# Editing a minibinder against a Motilimonas DUF3293 protein

The target is a DUF3293 domain-containing protein from Motilimonas.

Target sequence: MSKLQHSLWLAYQQTYFQWCQSKLHAPRFVIVTAYNPKGIVQPRYANRLAHQRLLRYLRIHRKMFSCLSGMSADGSYTELSVAVACSVREGKYIGWQFKQNAIYWIKDDQLFLESVLMGSGLAHLGLFSARCLAN

Starting binder sequence: SPNSPLTPADRREIEAVMRKVSGNIADTKRALARMKAGDQATTRFVMGDEDASDDEKIAEVERQLAKIERHLRFLEALYAQ

Computed backbone of the complex, before any changes:
């Protein structure tokens, strides 16, 4: 990992979530965003267009998904994201297609951060439910 | 490691990202200036057909600009290490 990548990796470990829609009721799912490819902050319109491309991709491939936000603990950084009922391998492929540095995946409420573009990396972040903010 | 000095490759990577972020700031400032001048095509492109006033749409773009500018300040701080 480069110095910049390591800084982003640490920041990604502090992410909280908030459901925008009904929860996805699956024992395994992946959380992926199309926002800010490679960690480069984009204008709102570019991120909104990228998010719509992700939703179209998921619909064309008939994935079960629900929308949520990923955010920093203080709320200063927010990204529209999607929880997708798919394998970790498929989630990493989607992340790669949308040039995402990393994805999250959940197995039986255990939250993991997995590197996509930053070399090898896996972090266990505890319980996903502990990172979910009330609506 | 967070305590390792920046390599020349680290500096080149951070510089490249700062240039891209600075470009995004400039694009956002240009869009904002057009919106403030009443350019409805720009306002629709940036904000869509949201049921908000032009003043509310301008305020949202100003918040987005501040977010991108905070990211540049973070990169500058990292580069200065």
């Amino acid at each position: 990992m480069s110095k910049l990548q390591h800084s982003l990796w640490l920041a990604y470990q502090q992410t909280y979530f908030q459901w925008c829609q009904s929860k996805l009721h699956a024992p395994r799912f992946v959380i992926v965003t199309a926002y800010n490819p490679k960690g480069i902050v984009q204008p709102r319109y570019a991120n909104r267009l990228a998010h719509q491309r992700l939703l179209r991709y998921l619909r064309i491939h008939r994935k079960m998904f629900s929308c949520l936000s990923g955010m920093s603990a203080d709320g200063s950084y927010t990204e529209l994201s999607v929880a997708v009922a798919c394998s970790v391998r498929e989630g990493k492929y989607i992340g790669w297609q949308f040039k995402q540095n990393a994805i999250y995946w959940i197995k039986d409420d255990q939250l993991f951060l997995e590197s996509v573009l930053m070399g090898s990396g896996l972090a266990h972040l505890g319980l996903f439910s502990a990172r979910c903010l009330a609506n | 490691s967070p305590n390792s000095p920046l390599t020349p490759a680290d500096r080149r990577e951070i510089e490249a990202v700062m240039r891209k972020v600075s470009g995004n700031i400039a694009d956002t400032k240009r869009a904002l200036a057009r919106m403030k001048a009443g350019d409805q095509a720009t306002t629709r492109f940036v904000m869509g057909d949201e049921d908000a006033s032009d003043d509310e749409k301008i305020a949202e773009v100003e918040r987005q600009l501040a977010k991108i500018e905070r990211h540049l300040r973070f990169l500058e701080a990292l580069y200065a290490q």

All structures and binding changes here are computed by a model, not measured.

## Trial 1

Q: Would you keep or drop the binder edit lysine 67 to arginine?

A: Keep it; predicted binding improves, so this variant becomes the parent sequence. Lys67, in the binder's third helix, only grazes target Ser76 and Thr78, whereas arginine packs against target Tyr77. That closer contact with the ring may explain the gain. Binder Phe45 also picks up a backbone hydrogen bond to target Arg48.

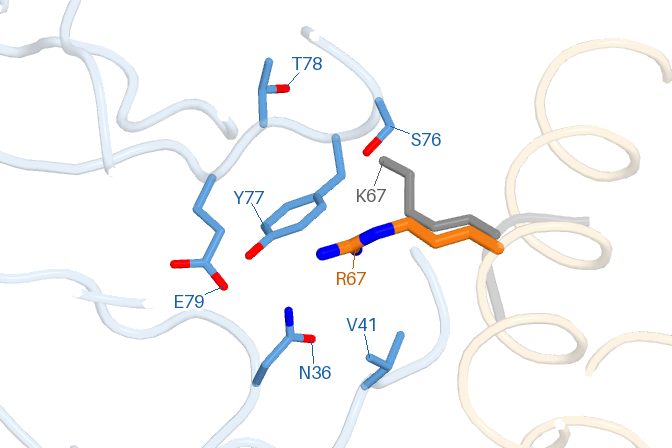
Lysine 67 to arginine, with the old side chain gray, the new one orange, and target residues including Ser76, Tyr77 and Thr78 blue. The close-ups each come from a single predicted structure, whose polar contacts are dashed; only those that persist from model to model count as bonds in the text.

## Trial 2

Q: Is methionine 47 to phenylalanine a help, a hindrance or neither?

A: A large hindrance to predicted binding. Both side chains pack on target Arg44 from the second helix. Binder Gln64 gains a hydrogen bond to that arginine's backbone, but binder Phe45 loses its bond to target Arg48, and binder Leu78 leaves target Lys3. The rigid ring may shift the binder where flexible methionine adapts.

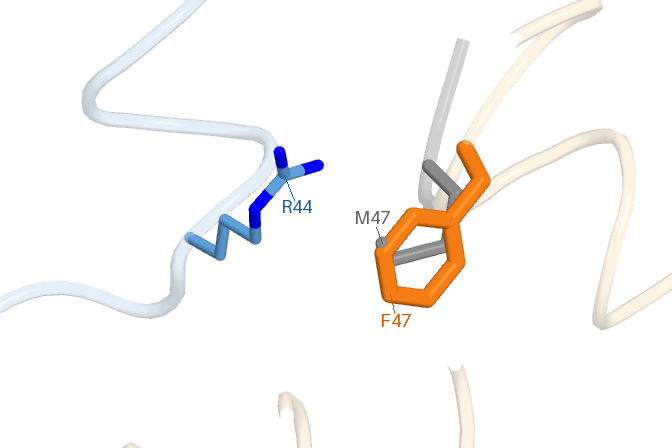
Methionine 47 to phenylalanine, beside target Arg44.

## Trial 3

Q: Imagine the parent sequence with only glutamate 13 to serine. How would its affinity compare?

A: Predicted affinity is far lower. Glu13, in the first helix, hydrogen-bonds to target Ser2 and packs on target Leu4. With serine, the model cannot place the binder reliably. Serine is probably too short for either job.

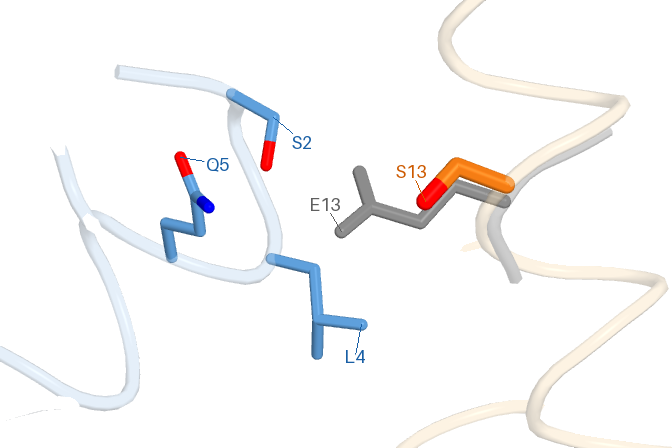
Glutamate 13 to serine, near target Ser2, Leu4 and Gln5.

## Trial 4

Q: Do leucine 6 to phenylalanine, phenylalanine 45 to tyrosine and leucine 75 to tyrosine together make a gain-of-binding variant?

A: No, predicted binding falls sharply. In the parent sequence, loop residue Leu6 rests on target Lys3, Phe45 on target Tyr45, and third-helix Leu75 on target Leu4. The variant has no dependable bound arrangement. Each replacement is larger, so crowding is plausible, but no single edit can be blamed.

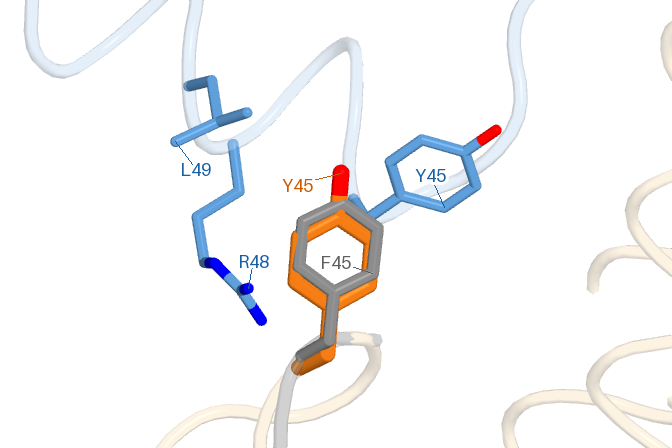
Phenylalanine 45 to tyrosine, near target Tyr45, Arg48 and Leu49.

## Trial 5

Q: Would you keep or drop glutamate 13 to leucine?

A: Drop it; modelled binding suffers badly. Leucine cannot make glutamate's hydrogen bond to target Ser2, and only brushes that residue and target Leu4. Binder Val17, Phe45 and Glu60 also lose contacts with target Ile40, Arg48 and Arg44, respectively. A hydrophobic side chain alone seems insufficient here.

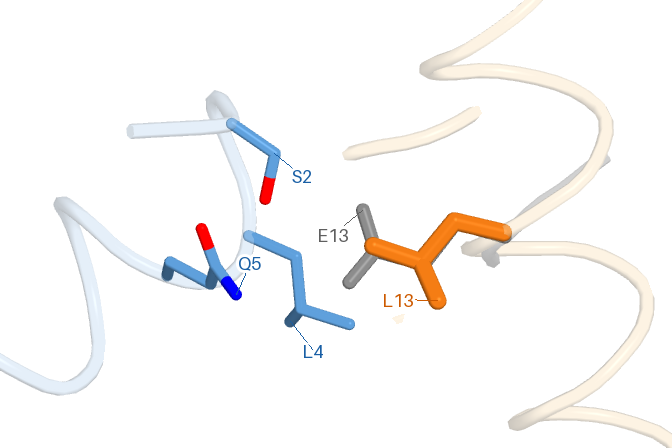
Glutamate 13 to leucine, with target Ser2, Leu4 and Gln5.

## Trial 6

Q: What is your verdict on glycine 48 to arginine?

A: A hindrance, the model predicts. This loop glycine lies at the edge of target Arg48, and its replacement merely skims target Arg44. Binder Glu50 gains packing on target Arg44, but binder Glu60 loses its packing and salt bridge there, and binder Phe45 loses its backbone bond. Positive charge may be unwelcome beside the target's arginines, or the loop may need glycine's flexibility.

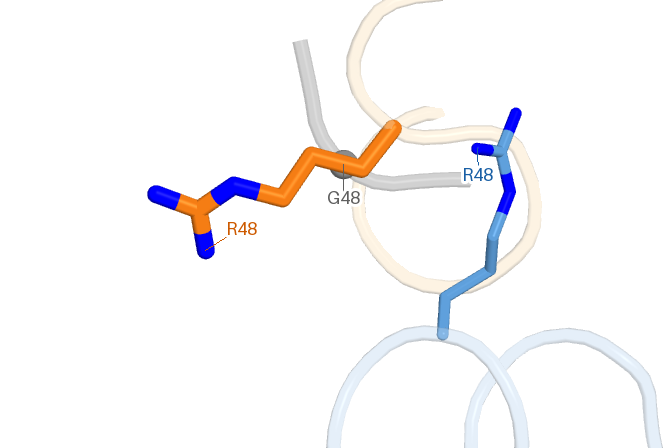
Glycine 48 to arginine, beside target Arg48.

## Trial 7

Q: Suppose the only edit is glutamate 13 to aspartate. What happens to affinity?

A: Predicted affinity is lower. Aspartate keeps the charge but is a carbon shorter, and the hydrogen bond to target Ser2 and packing on target Leu4 fade to faint contacts. Taken with serine and leucine, this suggests the position needs both reach and a hydrogen-bonding tip.

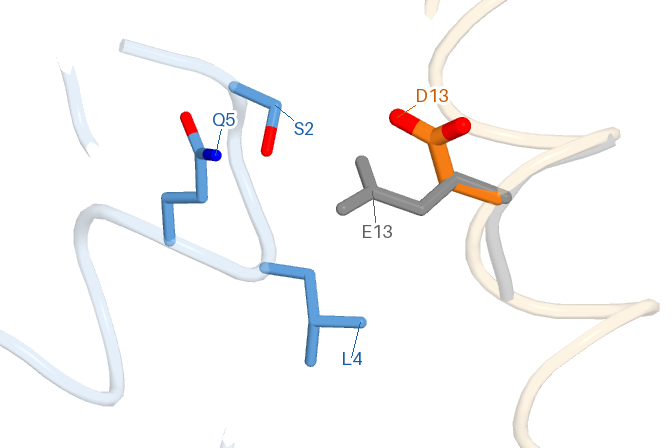
Aspartate replacing glutamate 13, near target Ser2, Leu4 and Gln5.

## Trial 8

Q: Should phenylalanine 45 to lysine be considered a gain-of-binding variant?

A: No, it loses binding in the model. Phe45, in the second helix, packs on target Tyr45 and makes a backbone hydrogen bond to target Arg48. Lysine retains just a glancing contact with the tyrosine. Binder Glu50 gains a salt bridge to target Arg48, apparently too little to replace the packing between rings.

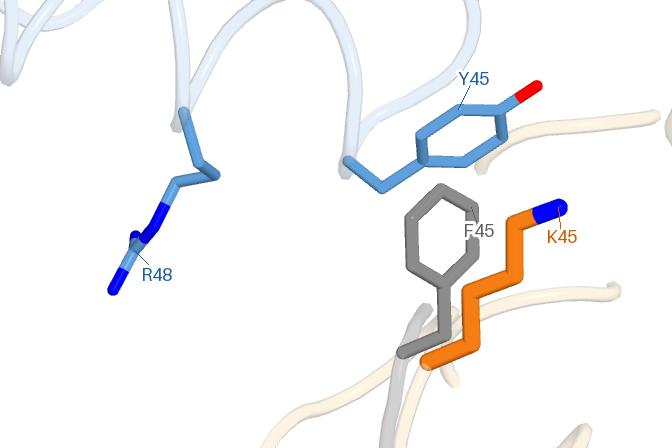
Phenylalanine 45 to lysine, with target Tyr45 and Arg48.

## Trial 9

Q: Would you keep a variant combining asparagine 24 to arginine, arginine 44 to glutamate and phenylalanine 74 to isoleucine?

A: Drop it; predicted binding is much weaker. In the first helix, Arg24 keeps asparagine's packing on target Pro43 but loses its hydrogen bond to the backbone of target Val41. Binder position 44 gives up a light contact with target Arg48. Phe74 grazes target Leu4 and Ser7, and isoleucine only the latter. Binder Val17 also leaves target Ile40, and binder Phe45 loses its backbone bond. The edits' shares cannot be separated.

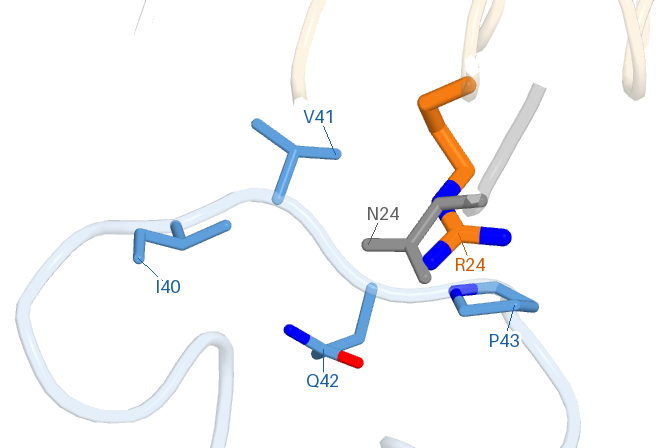
Asparagine 24 to arginine, near target Ile40, Val41, Gln42 and Pro43.

## Trial 10

Q: Does arginine 44 to glycine help, hinder or do neither?

A: It greatly hinders predicted binding. Binder Arg44 hardly meets target Arg48, and glycine has no lasting target contact, so direct contacts explain little. As with the variant carrying glutamate here, binder Val17 leaves target Ile40 and binder Phe45 loses its backbone bond. The arginine may support the second helix, which glycine would tend to loosen.

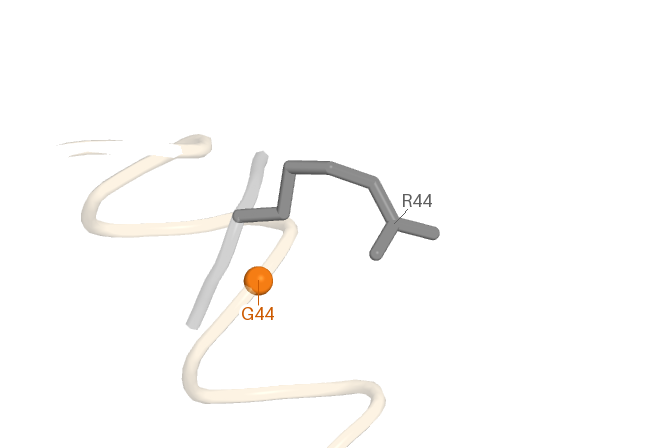
Arginine 44 to glycine, with no target residue near enough to draw.

## Trial 11

Q: Picture the parent sequence with only histidine 71 to phenylalanine. How would its affinity compare?

A: Predicted affinity is higher, and the edit joins the parent sequence. From the third helix, histidine packs on target Val41, while phenylalanine covers both Val41 and Ile40. A larger, nonpolar ring probably suits these hydrophobic loop residues better.

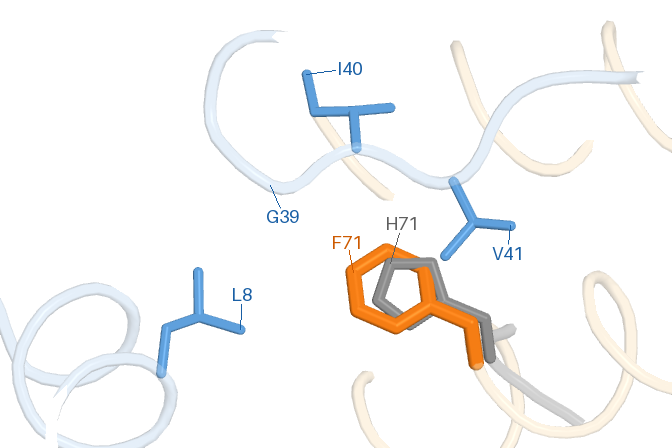
Histidine 71 to phenylalanine, near target Leu8, Gly39, Ile40 and Val41.

## Trial 12

Q: Is glutamate 50 to tyrosine a gain-of-binding variant?

A: No, the predicted effect is neutral, so Glu50 stays. This loop residue forms a salt bridge with target Arg44, which tyrosine scarcely reaches. The bridge seems dispensable, perhaps because binder Glu60 also pairs with that arginine.

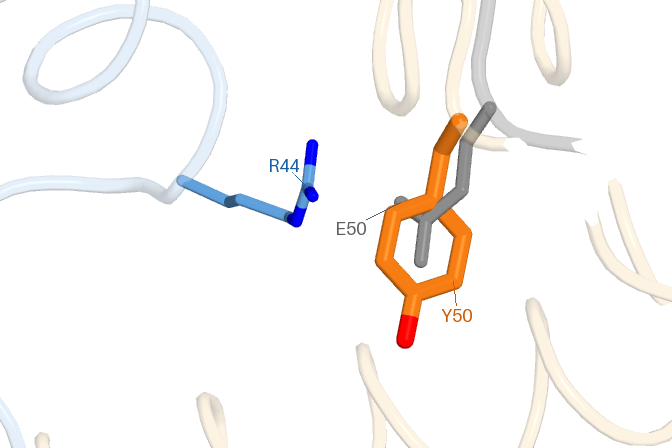
Glutamate 50 to tyrosine, beside target Arg44.

## Trial 13

Q: Would you keep or drop leucine 6 to valine, arginine 67 to isoleucine and glutamine 81 to methionine as a set?

A: Either way; predicted binding hardly shifts, and the parent sequence stands. Val6 preserves leucine's packing on target Lys3, and the terminal Met81 packs on that lysine where glutamine only brushed it. Ile67 keeps target Tyr77 but loses target Val41, which Arg67 now also contacts. Small gains and losses may cancel.

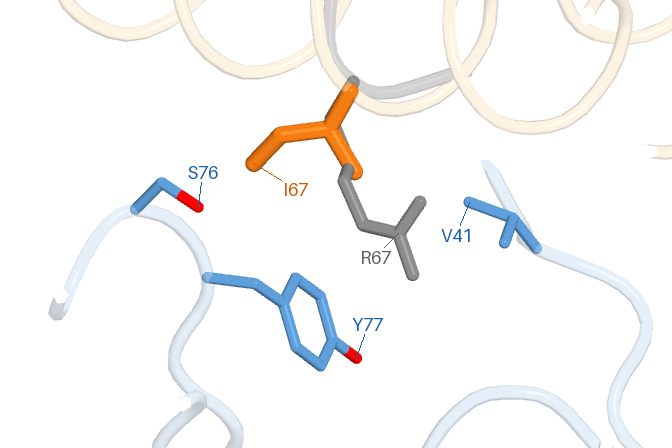
Arginine 67 to isoleucine, with target Val41, Ser76 and Tyr77.

## Trial 14

Q: Is arginine 67 to glutamine a help, a hindrance or neither?

A: Neither, really, in the prediction, so arginine stays. Glutamine gives up target Val41, but packs on target Ser76 and Tyr77 and hydrogen-bonds to the backbone of target Thr78. Binder Arg70 gains packing on the same serine and tyrosine, and binder Phe71 a backbone bond to the tyrosine. Arginine, isoleucine and glutamine all reach target Tyr77, suggesting that this contact matters more than charge.

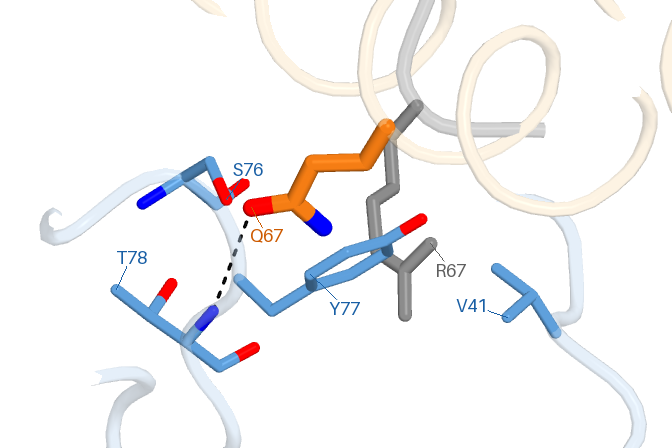
Arginine 67 to glutamine, near target Val41, Ser76, Tyr77 and Thr78.

## Trial 15

Q: Imagine valine 17 to isoleucine as the only edit. How would affinity compare?

A: Computed affinity is lower. Val17, in the first helix, spans target Leu4 and Ile40. Isoleucine keeps only Ile40, and binder Glu13 also loses its packing on target Leu4, although binder Gln64 gains a hydrogen bond to the backbone of target Gln42. The extra carbon may disturb a snug fit.

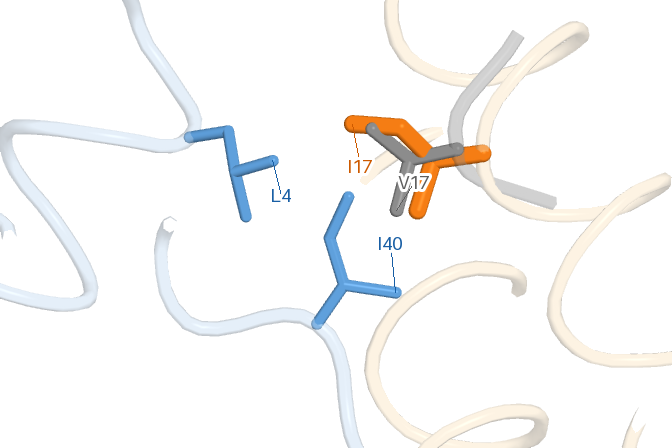
Valine 17 to isoleucine, with target Leu4 and Ile40.

## Trial 16

Q: Do lysine 20 to glutamate, valine 61 to glutamate and glutamine 64 to histidine together gain binding?

A: Yes, predicted binding rises, and all three enter the parent sequence. In the first helix, Glu20 packs on target Ile40 as lysine did. In the third, Glu61 just reaches target Arg44, where valine made no stable contact. Gln64 packed on that arginine; histidine packs on both target Pro43 and Arg44 and hydrogen-bonds to the backbones of target Gln42 and Arg44. These contacts and the added negative charge may both contribute, but no edit is tested alone.

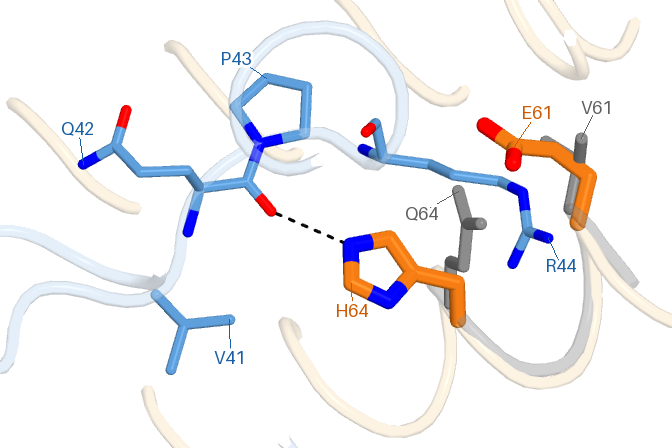
Glutamine 64 to histidine and valine 61 to glutamate, near target Val41, Gln42, Pro43 and Arg44.

## Trial 17

Q: Would you keep or drop glutamine 81 to glycine?

A: Either way; predicted binding is about the same, and glutamine stays. The binder's last residue only skirts target Lys3, and glycine makes no consistent contact, so there is probably little to lose.

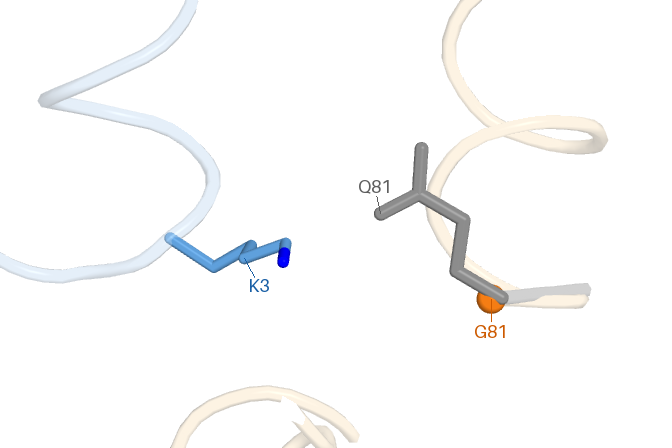
Glutamine 81 to glycine, beside target Lys3.

## What the target wants

The best design comes from trial 16 and carries Glu20, Glu61, His64, Arg67 and Phe71. It is predicted to bind far better than the starting binder, with a confidently modelled interface.

Final binder sequence: SPNSPLTPADRREIEAVMREVSGNIADTKRALARMKAGDQATTRFVMGDEDASDDEKIAEEERHLARIERFLRFLEALYAQ

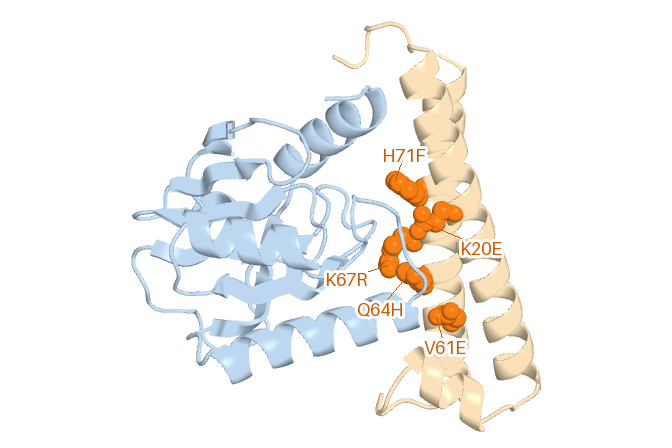
The final complex, with the target pale blue, the binder pale orange, and side chains that differ from the start as orange spheres.

Around target Ser2 to Leu4, the predictions favor a long, hydrogen-bonding glutamate at binder position 13 and a compact valine at 17. Binder Asp10 bonds to the backbone of target Lys3, and binder Leu6, Phe74, Leu75 and Leu78 supply packing nearby.

Along target Ile40 to Arg44, they favor a nonpolar ring at binder 71 and flexible methionine at 47. Binder Asn24 and His64 bond to the target's backbone and acidic Glu60 pairs with its Arg44, though none is edited alone. Target Tyr45 appears to prefer phenylalanine at binder 45, and target Tyr77 a side chain at 67 that packs against it, such as arginine or glutamine. Binder positions 50 and 81 look tolerant.

The predictions argue against shortening Glu13 or removing its polar tip, adding bulk at binder 17 or 47, and placing positive charge at binder 45 or 48. They also favor keeping the binder's own Arg44, despite its slight contact with the target.